Scientist: The target is a SnoaL-like domain-containing protein from Actinomycetes, and its site mixes aromatic rings, glycines that leave the backbone accessible, and charged side chains. How does a binder cover the greasy parts while still satisfying the polar groups it takes away from water?

The target sequence is: MPLSADDRVAIHELVALHGHLMDDGAFDRLSELFTDDVAYDVTAYGFGVLRGHEAITEAARALGDGNPLGHHVTNVVVVEDPDGTVRARSKGLGVQADGSLGTVVYEDVVRRAATGWRIDRRRVVPRRRPLHP

The starting design, a 76-residue minibinder, is: MRKKAKNIDEALDKFSEEEFKEELKEFKKKYEKNNQEKITDDEAYANFVGFIAYLYGLDYEEGFERAKEILEKRKQ

Predicted structure:
């Protein structure tokens, strides 16, 4: 089914909710963000592809105090491919405890589940060079 | 968050040989569990050094490439 305006709003809220739940350490609510079999690709950070909620939780805990204080998600663009695949591309701005900033791109595949939209695949892409893919 | 290192060699110097070996072993176990995939010792080493780079404010790829250089020299 084609994306409605309400679907687009729901997907925007989904990616924004990720920032809130990570900041809150609300790992018991990952099912609100991710499908059960989510593939969370953090190979750019040495963790490979985290499969499922437990893997995501363990990676976040391993970083401990290295996690940002704030995950700010912006610049959300939602695209439906001709084959019906729904993708969201967004920016993550991480605010660290020492005031430093990190920037990434989230490349998401999202899927409609029974209770709303969920991220099924995510790739975290660090931004290292201006004006560069 | 750890203080930024100037380069990957400085970050690596923060580990004793014994600490590094134990942390690498644990890293490999967690990596394989979380990825649901087995990796070689060399793959674990390169990813771990990339992760160390990240922890010390460097680029993961810088650490990963440095690890590959170290592994290549060990074969000589």
């Amino acid at each position: 089914m084609p994306l409605s305006a309400d679907d687009r709003v729901a997907i925007h809220e989904l990616v924004a909710l990720h920032g809130h739940l990570m900041d809150d350490g609300a790992f018991d609510r990952l099912s609100e963000l991710f499908t059960d079999d989510v593939a969370y690709d953090v190979t750019a950070y040495g963790f490979g592809v985290l499969r499922g909620h437990e893997a995501i939780t363990e990676a976040a805990r391993a970083l401990g105090d290295g996690n940002p204080l704030g995950h700010h998600v912006t610049n959300v663009v939602v695209v439906e491919d001709p084959d019906g695949t729904v993708r969201a591309r967004s920016k993550g701005l991480g605010v660290q405890a020492d005031g430093s900033l990190g920037t990434v791109v989230y490349e998401d595949v999202v899927r409609r589940a029974a209770t709303g939209w969920r991220i099924d695949r995510r790739r975290v892409v660090p931004r290292r060079r201006p004006l560069h893919p | 968050m750890r203080k930024k290192a100037k380069n990957i060699d400085e970050a690596l110097d923060k580990f004793s040989e014994e600490e590094f070996k134990e942390e690498l072993k644990e890293f490999k176990k967690k990596y394989e569990k979380n990825n649901q995939e087995k990796i070689t010792d060399d793959e674990a080493y390169a990813n771990f050094v990339g992760f160390i780079a990240y922890l010390y404010g460097l680029d993961y790829e810088e650490g990963f490439e440095r690890a590959k250089e170290i592994l290549e020299k060990r074969k000589q």

Colleague: That depends on the size and chemistry of each side chain facing the site. Every structure and every effect on binding we discuss is a computational prediction, not a measurement.

Scientist: Take Leu55Val, in the binder's helix 3. The leucine only grazes target Leu63.

Colleague: Predicted affinity stays about the same, so the starting design remains the best so far. Valine makes no lasting contact with the target, which suggests that the leucine's light touch contributes little.

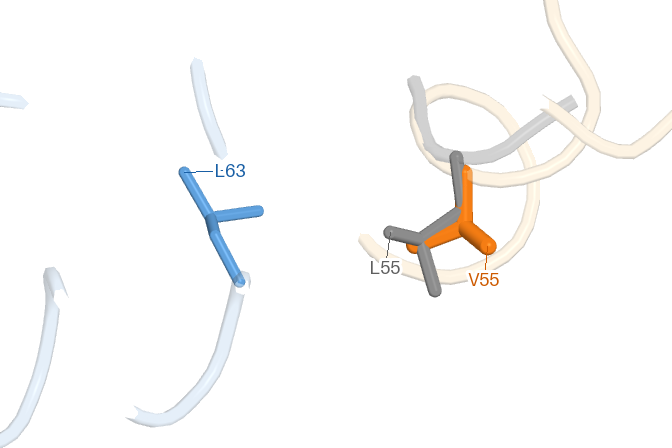
Leu55Val beside target Leu63, with the old side chain in gray, the new one in orange and the target in blue. The close-ups each come from a single predicted structure, whose polar contacts are dashed; a bond that most other predictions lack is treated as absent in the text.

Scientist: Binder Asn35, in helix 2, hydrogen-bonds to the backbone of target Phe47 and Val49 and rests against Gly48 and Val49, while its own backbone bonds to target Arg51. What does Asn35Arg do?

Colleague: It is expected to reduce affinity. The binder no longer has a reliable placement on the target. A short amide can both donate and accept hydrogen bonds along a strand, and the long, charged arginine probably cannot reproduce that geometry.

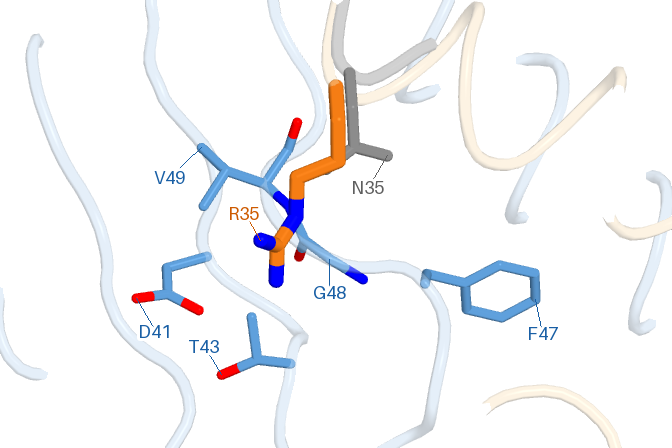
Asn35Arg laid onto the earlier design's pose, with target Asp41, Thr43, Phe47, Gly48 and Val49.

Scientist: What about Tyr54Trp? This helix 3 tyrosine lies against target Tyr45 and Leu63.

Colleague: The predicted effect is negative, and the arrangement of the complex becomes uncertain. Tryptophan is also aromatic, but its fused rings may be too broad for the space beside those two target residues.

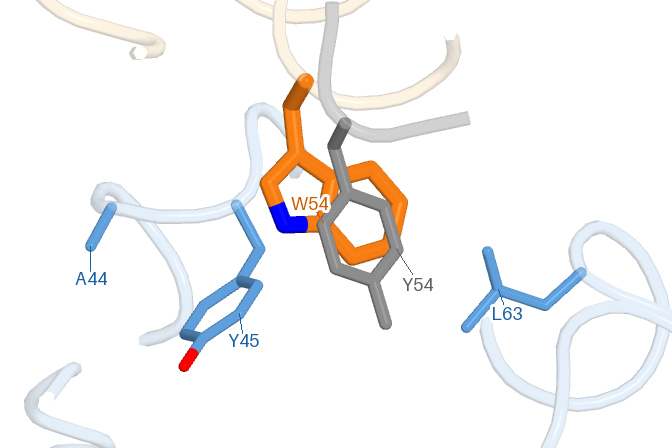
Tyr54Trp with target Ala44, Tyr45 and Leu63.

Scientist: Return to binder Leu55 and its glancing contact with target Leu63. How does Leu55Lys fare?

Colleague: No real change in affinity is expected, and leucine stays. The lysine lies along target Leu63 and hydrogen-bonds to the backbone of Ala62. Binder Met1 and Arg2 also meet target Ala97 and Gln96, respectively, and binder Lys4 forms a salt bridge with target Asp98. However, the backbone of binder Asn35 loses its bond to target Arg51, so the gains and the loss may cancel.

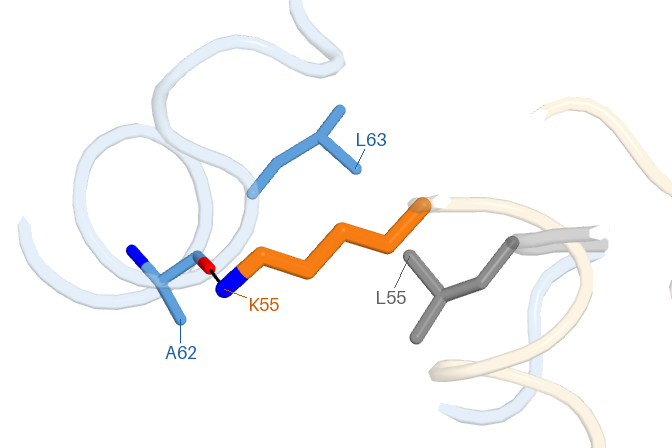
Leu55Lys with target Ala62 and Leu63.

Scientist: In helix 4, binder Glu61 sits against target Arg128 and forms a salt bridge with it. What happens with Glu61Gln?

Colleague: The predicted effect is neutral, and the mutation is not carried forward. Uncharged glutamine gives up the salt bridge and only brushes the arginine. That charge pair probably earns little more than it costs to draw both partners out of water.

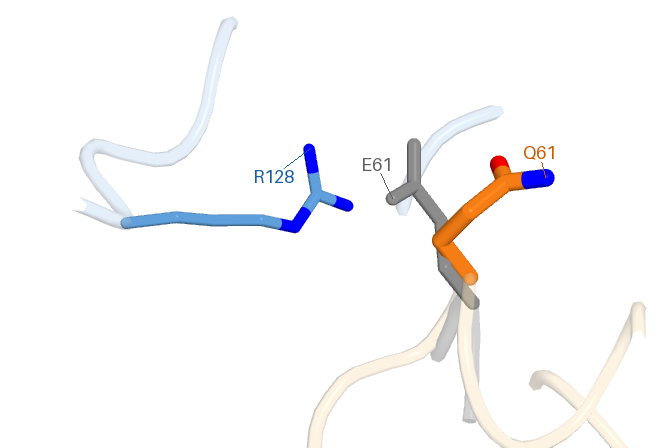
Glu61Gln with target Arg128.

Scientist: Binder Tyr31, in helix 2, covers target Phe47 and Gly48. What is the prediction for Tyr31Thr?

Colleague: Affinity is expected to drop. No dependable binding arrangement emerges for this design. Glycine leaves a flat stretch of backbone for a ring to lie on, and threonine is probably too short to cover both that and the neighbouring phenylalanine.

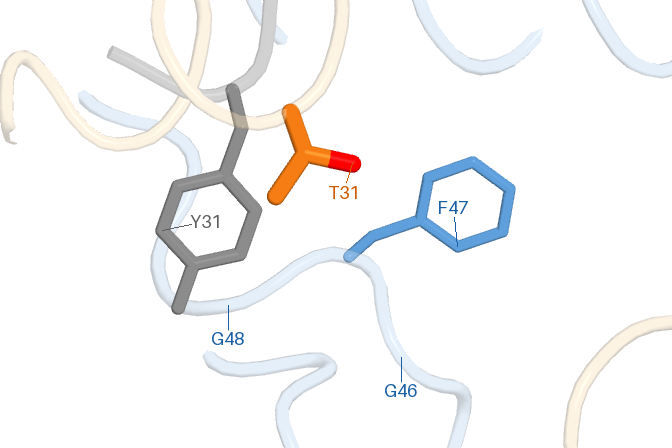
Tyr31Thr with target Gly46, Phe47 and Gly48.

Scientist: Just beyond helix 2, the binder's loop residue Gln36 leans on target Arg51. What about Gln36Gly?

Colleague: This mutation is expected to reduce affinity, and it leaves the binder's position in doubt. Glycine removes the side chain that meets the arginine. It may also loosen the backbone right beside binder Asn35 and its hydrogen bonds.

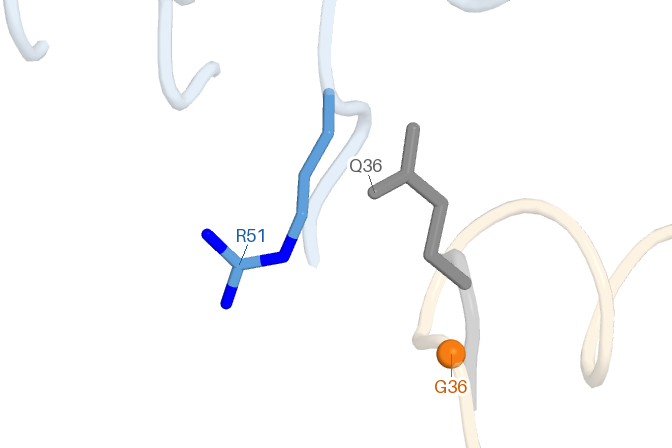
Gln36Gly with target Arg51.

Scientist: Binder Asn34, in helix 2, shares a backbone-to-backbone hydrogen bond with target Arg51 and touches Ala55. Asn34Gln lengthens the side chain by one methylene. Does that matter?

Colleague: It does, and the predicted effect is negative. The modelled complex is too uncertain to show new contacts. Since the amide is retained, the likely problem is fit: where two backbones approach so closely, extra length may be hard to accommodate.

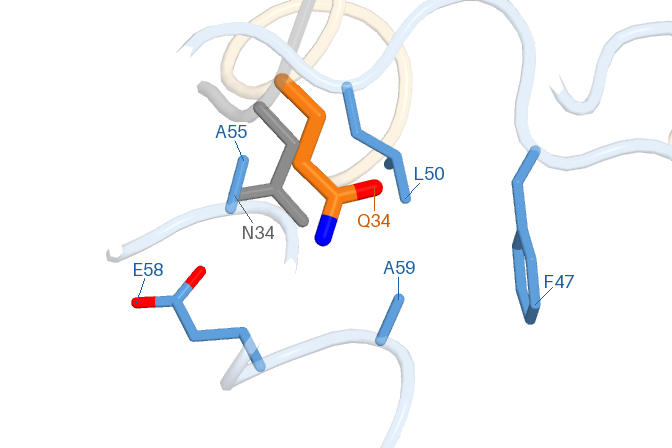
Asn34Gln with target Phe47, Leu50, Ala55, Glu58 and Ala59.

Scientist: Gln36Glu puts a negative charge where the binder's glutamine meets target Arg51. How does that design compare?

Colleague: Predicted affinity falls, so the starting design is still the best so far. One might anticipate a salt bridge, but no trustworthy placement is found, and the contacts do not explain why. Repulsion from target Glu54 and Glu58 is one possibility. Neither replacement seems to reproduce what the neutral glutamine offers.

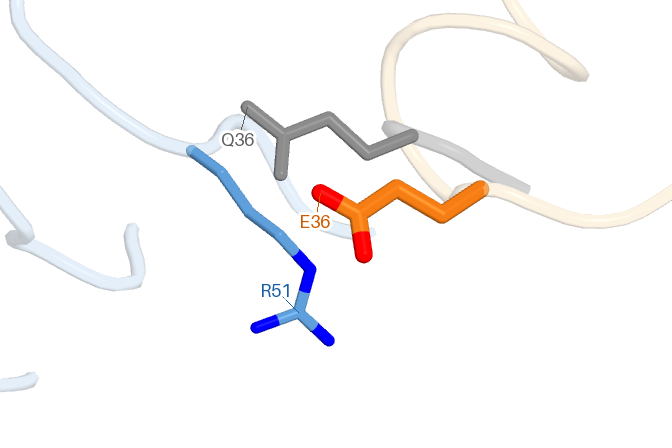
Gln36Glu with target Arg51.

Scientist: Binder Tyr60, in helix 4, spreads across the target loop of Ala44, Tyr45 and Gly46. What does Tyr60Val do?

Colleague: It is expected to enhance affinity greatly, and this becomes the best design so far. Valine touches only target Tyr45, but binder Asn47 now reaches target Gly46, and binder Phe64 settles against target Ala44 and Gly46. The bulky tyrosine may have been holding its neighbours off the loop, whereas a compact side chain lets them close in. Val60 is carried forward.

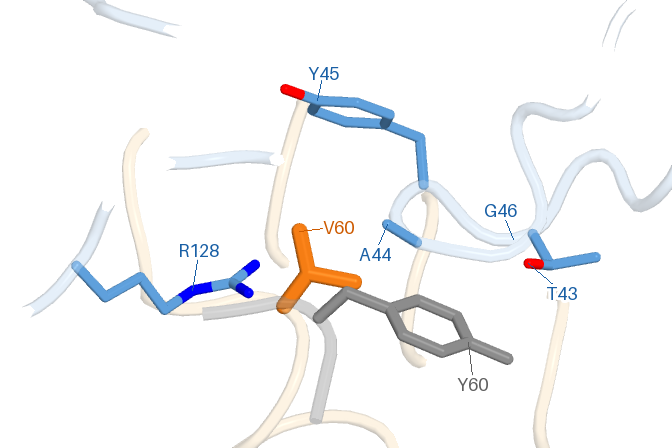
Tyr60Val with target Thr43, Ala44, Tyr45, Gly46 and Arg128.

Scientist: In that design, the backbone of binder Met1 hydrogen-bonds to target Asp65. What follows from Met1Thr?

Colleague: Computed affinity is essentially unchanged, so methionine stays. Threonine makes only faint contact with the aspartate. Chain ends are often mobile, and a hydrogen bond there is probably worth little.

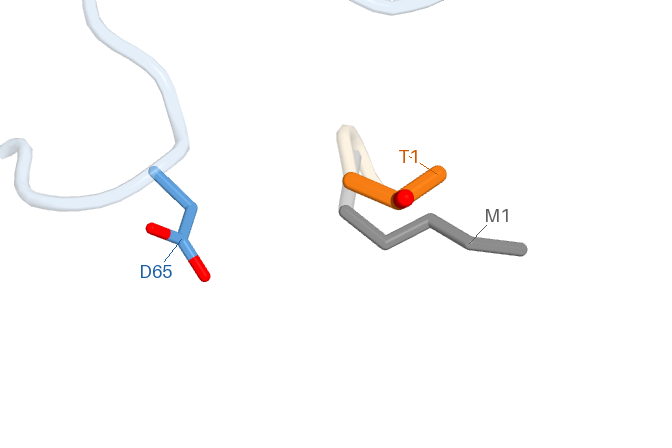
Met1Thr with target Asp65.

Scientist: Binder Phe27, in helix 2, rests against target Phe47. Phe27Tyr adds a hydroxyl to its ring. What then?

Colleague: The predicted effect is negative. Tyrosine hydrogen-bonds to the backbone of target Gly46, but the packing against Phe47 disappears. Satisfying the hydroxyl may shift the ring, trading a useful nonpolar contact for a bond that water could already supply.

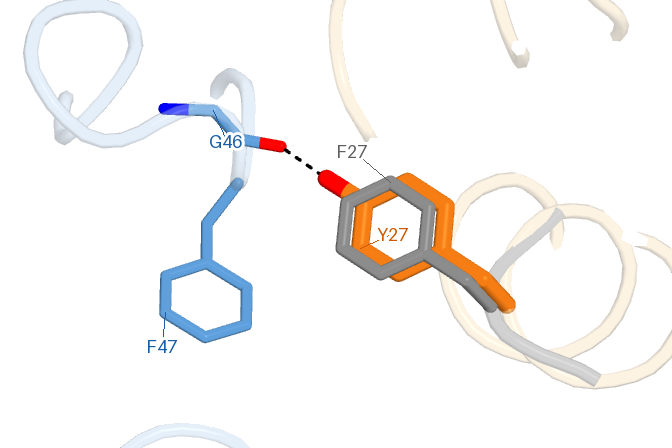
Phe27Tyr with target Gly46 and Phe47.

Scientist: And Phe64Asn? That helix 4 phenylalanine now lies over target Ala44 and Gly46.

Colleague: A large reduction in affinity is expected. Asparagine has no persistent contact with the target. These small loop residues seem to need a broad nonpolar face over them, which fits the idea that Tyr60Val helps partly by bringing binder Phe64 into play.

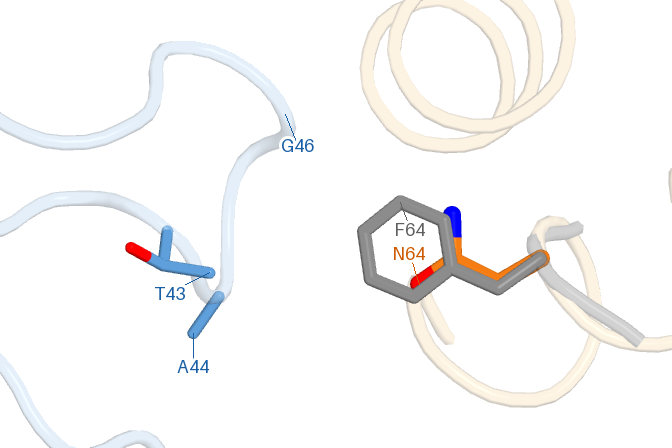
Phe64Asn with target Thr43, Ala44 and Gly46.

Scientist: In the best design so far, binder Asn34 hydrogen-bonds to target Glu58 as well as contacting Arg51 and Ala55. How does Asn34Leu do?

Colleague: The predicted effect is strongly negative. Leucine keeps the backbone bond to target Arg51 and touches Phe47, Leu50, Ala55, Glu58 and Ala59, but the hydrogen bond to Glu58 is gone. Binder Lys30 also shifts from target Glu58 to Phe47. Covering a carboxylate without giving it a partner may cost more than the packing returns. Together with Asn34Gln, this suggests that the side chain must be both short and polar.

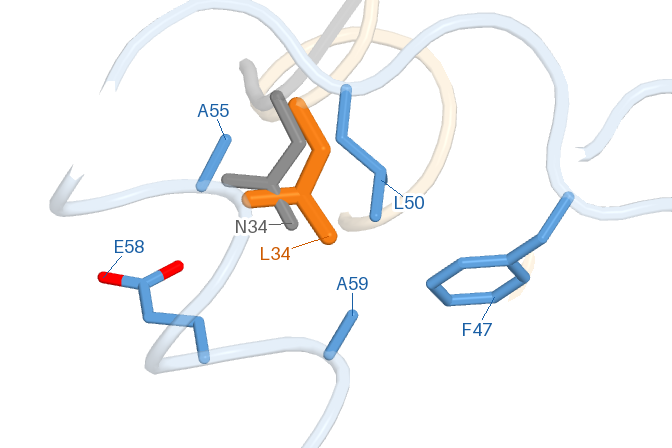
Asn34Leu with target Phe47, Leu50, Ala55, Glu58 and Ala59.

Scientist: With Val60 in place, binder Glu61 only skims target Arg128. What about Glu61His?

Colleague: Expected affinity hardly moves, and glutamate is retained. Histidine does lie against the arginine, but as with glutamine, the identity of this side chain appears to matter little.

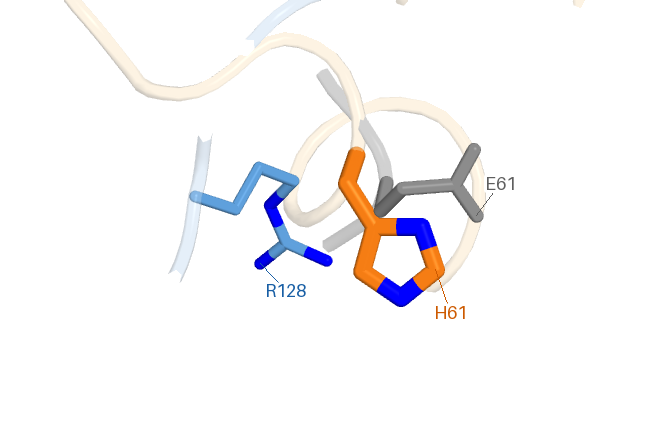
Glu61His with target Arg128.

Scientist: Tyr31Asp replaces the binder ring that covers target Phe47 and Gly48. What is the outcome?

Colleague: It is expected to reduce affinity sharply, and the binder cannot be placed with any assurance. Like threonine, aspartate lacks the ring's broad face. It probably pays a further price for bringing a charge to a largely nonpolar patch.

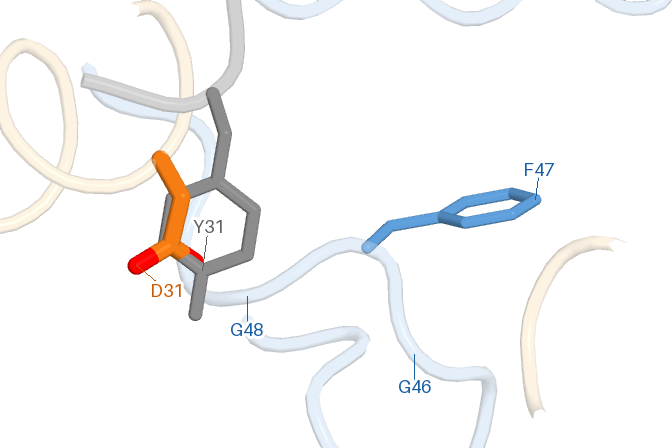
Tyr31Asp with target Gly46, Phe47 and Gly48.

Scientist: Next door in helix 2, binder Lys30 lies against target Glu58. What does Lys30Arg bring?

Colleague: The predicted effect is neutral, so lysine remains. Arginine keeps the contact and adds a salt bridge to that glutamate. Competition from water and the cost of immobilising a flexible side chain may offset the attraction.

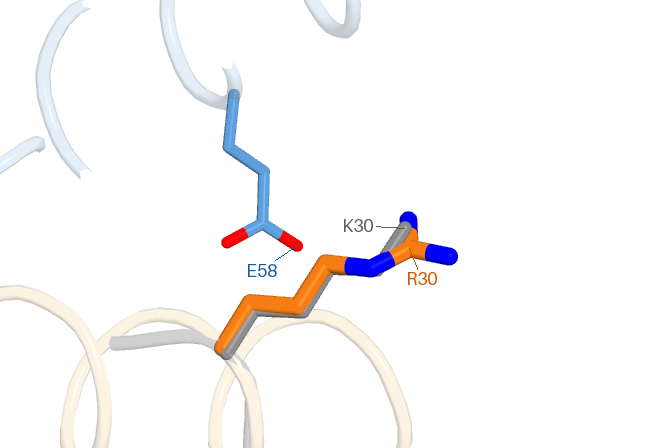
Lys30Arg with target Glu58.

Scientist: Binder Phe51, in helix 3, touches target Phe47 and Leu63 in the best design so far. How does Phe51Val compare?

Colleague: The predicted effect is positive, making the design with both Val51 and Val60 the best so far. Valine keeps the contact with target Phe47 and exchanges Leu63 for Gly46, while binder Tyr54 gains a hydrogen bond to target Gln96. A smaller side chain plausibly lets helix 3 seat more comfortably.

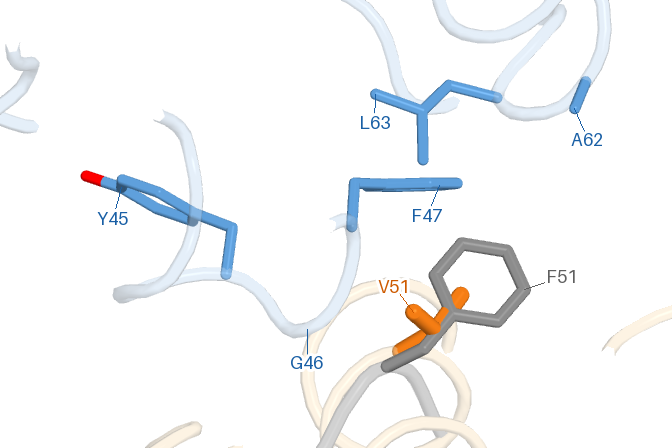
Phe51Val with target Tyr45, Gly46, Phe47, Ala62 and Leu63.

Scientist: Binder Asn35 still bonds to the backbone of target Phe47 and Val49, with its contacts to Gly48 and Arg51 intact. What happens with Asn35Met?

Colleague: That mutation is expected to reduce affinity. Methionine touches target Val49 and preserves the backbone bond to Arg51, but loses the side-chain hydrogen bonds and the Gly48 contact. As with arginine, the likely cause is the absence of a short amide matched to the strand.

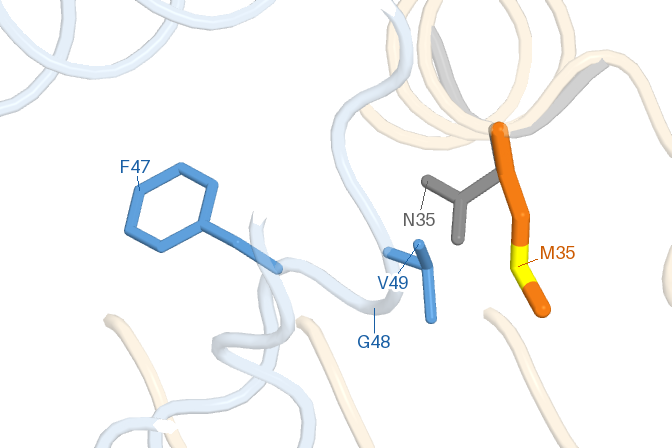
Asn35Met with target Phe47, Gly48 and Val49.

Scientist: Which design comes out best overall?

Colleague: The one carrying Tyr60Val and Phe51Val. Its predicted affinity is far better than the starting design's, and its interface is modelled with confidence.

Its sequence is: MRKKAKNIDEALDKFSEEEFKEELKEFKKKYEKNNQEKITDDEAYANFVGVIAYLYGLDVEEGFERAKEILEKRKQ

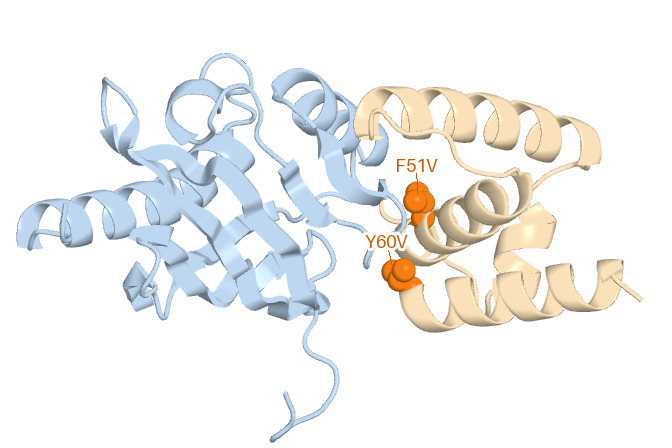
The whole final complex, with the target in pale blue, the binder in pale orange and the side chains from Phe51Val and Tyr60Val as orange spheres.

Scientist: So what does this target want from a binder?

Colleague: The predictions favor a close fit over the target's loop and strand from Ala44 to Arg51. Binder rings supply much of the cover: Phe27 on target Phe47, Tyr31 on target Phe47 and Gly48, Tyr54 on target Tyr45 and Leu63, and Phe64 on target Ala44 and Gly46. At binder positions 51 and 60, compact nonpolar valines are preferred to rings, apparently because they let neighbouring residues reach the surface.

For the polar groups, the predictions favor neutral amides of the proper length. Binder Asn34 and Asn35 supply hydrogen bonds along the target strand and to target Glu58, and binder Gln36 rests against target Arg51. Binder positions 1, 30, 55 and 61 tolerate the replacements considered, and adding a salt bridge at 30 or removing one at 61 leaves predicted affinity about the same.

The changes to avoid are replacing the binder's Tyr31 or Phe64 with small polar residues, enlarging Tyr54, adding a hydroxyl to Phe27, making either interface asparagine in helix 2 longer or nonpolar, and putting glycine or glutamate at 36. A side chain that touches more of the target is not necessarily favored, so judge each by the hydrogen bonds it preserves and the room it leaves its neighbours.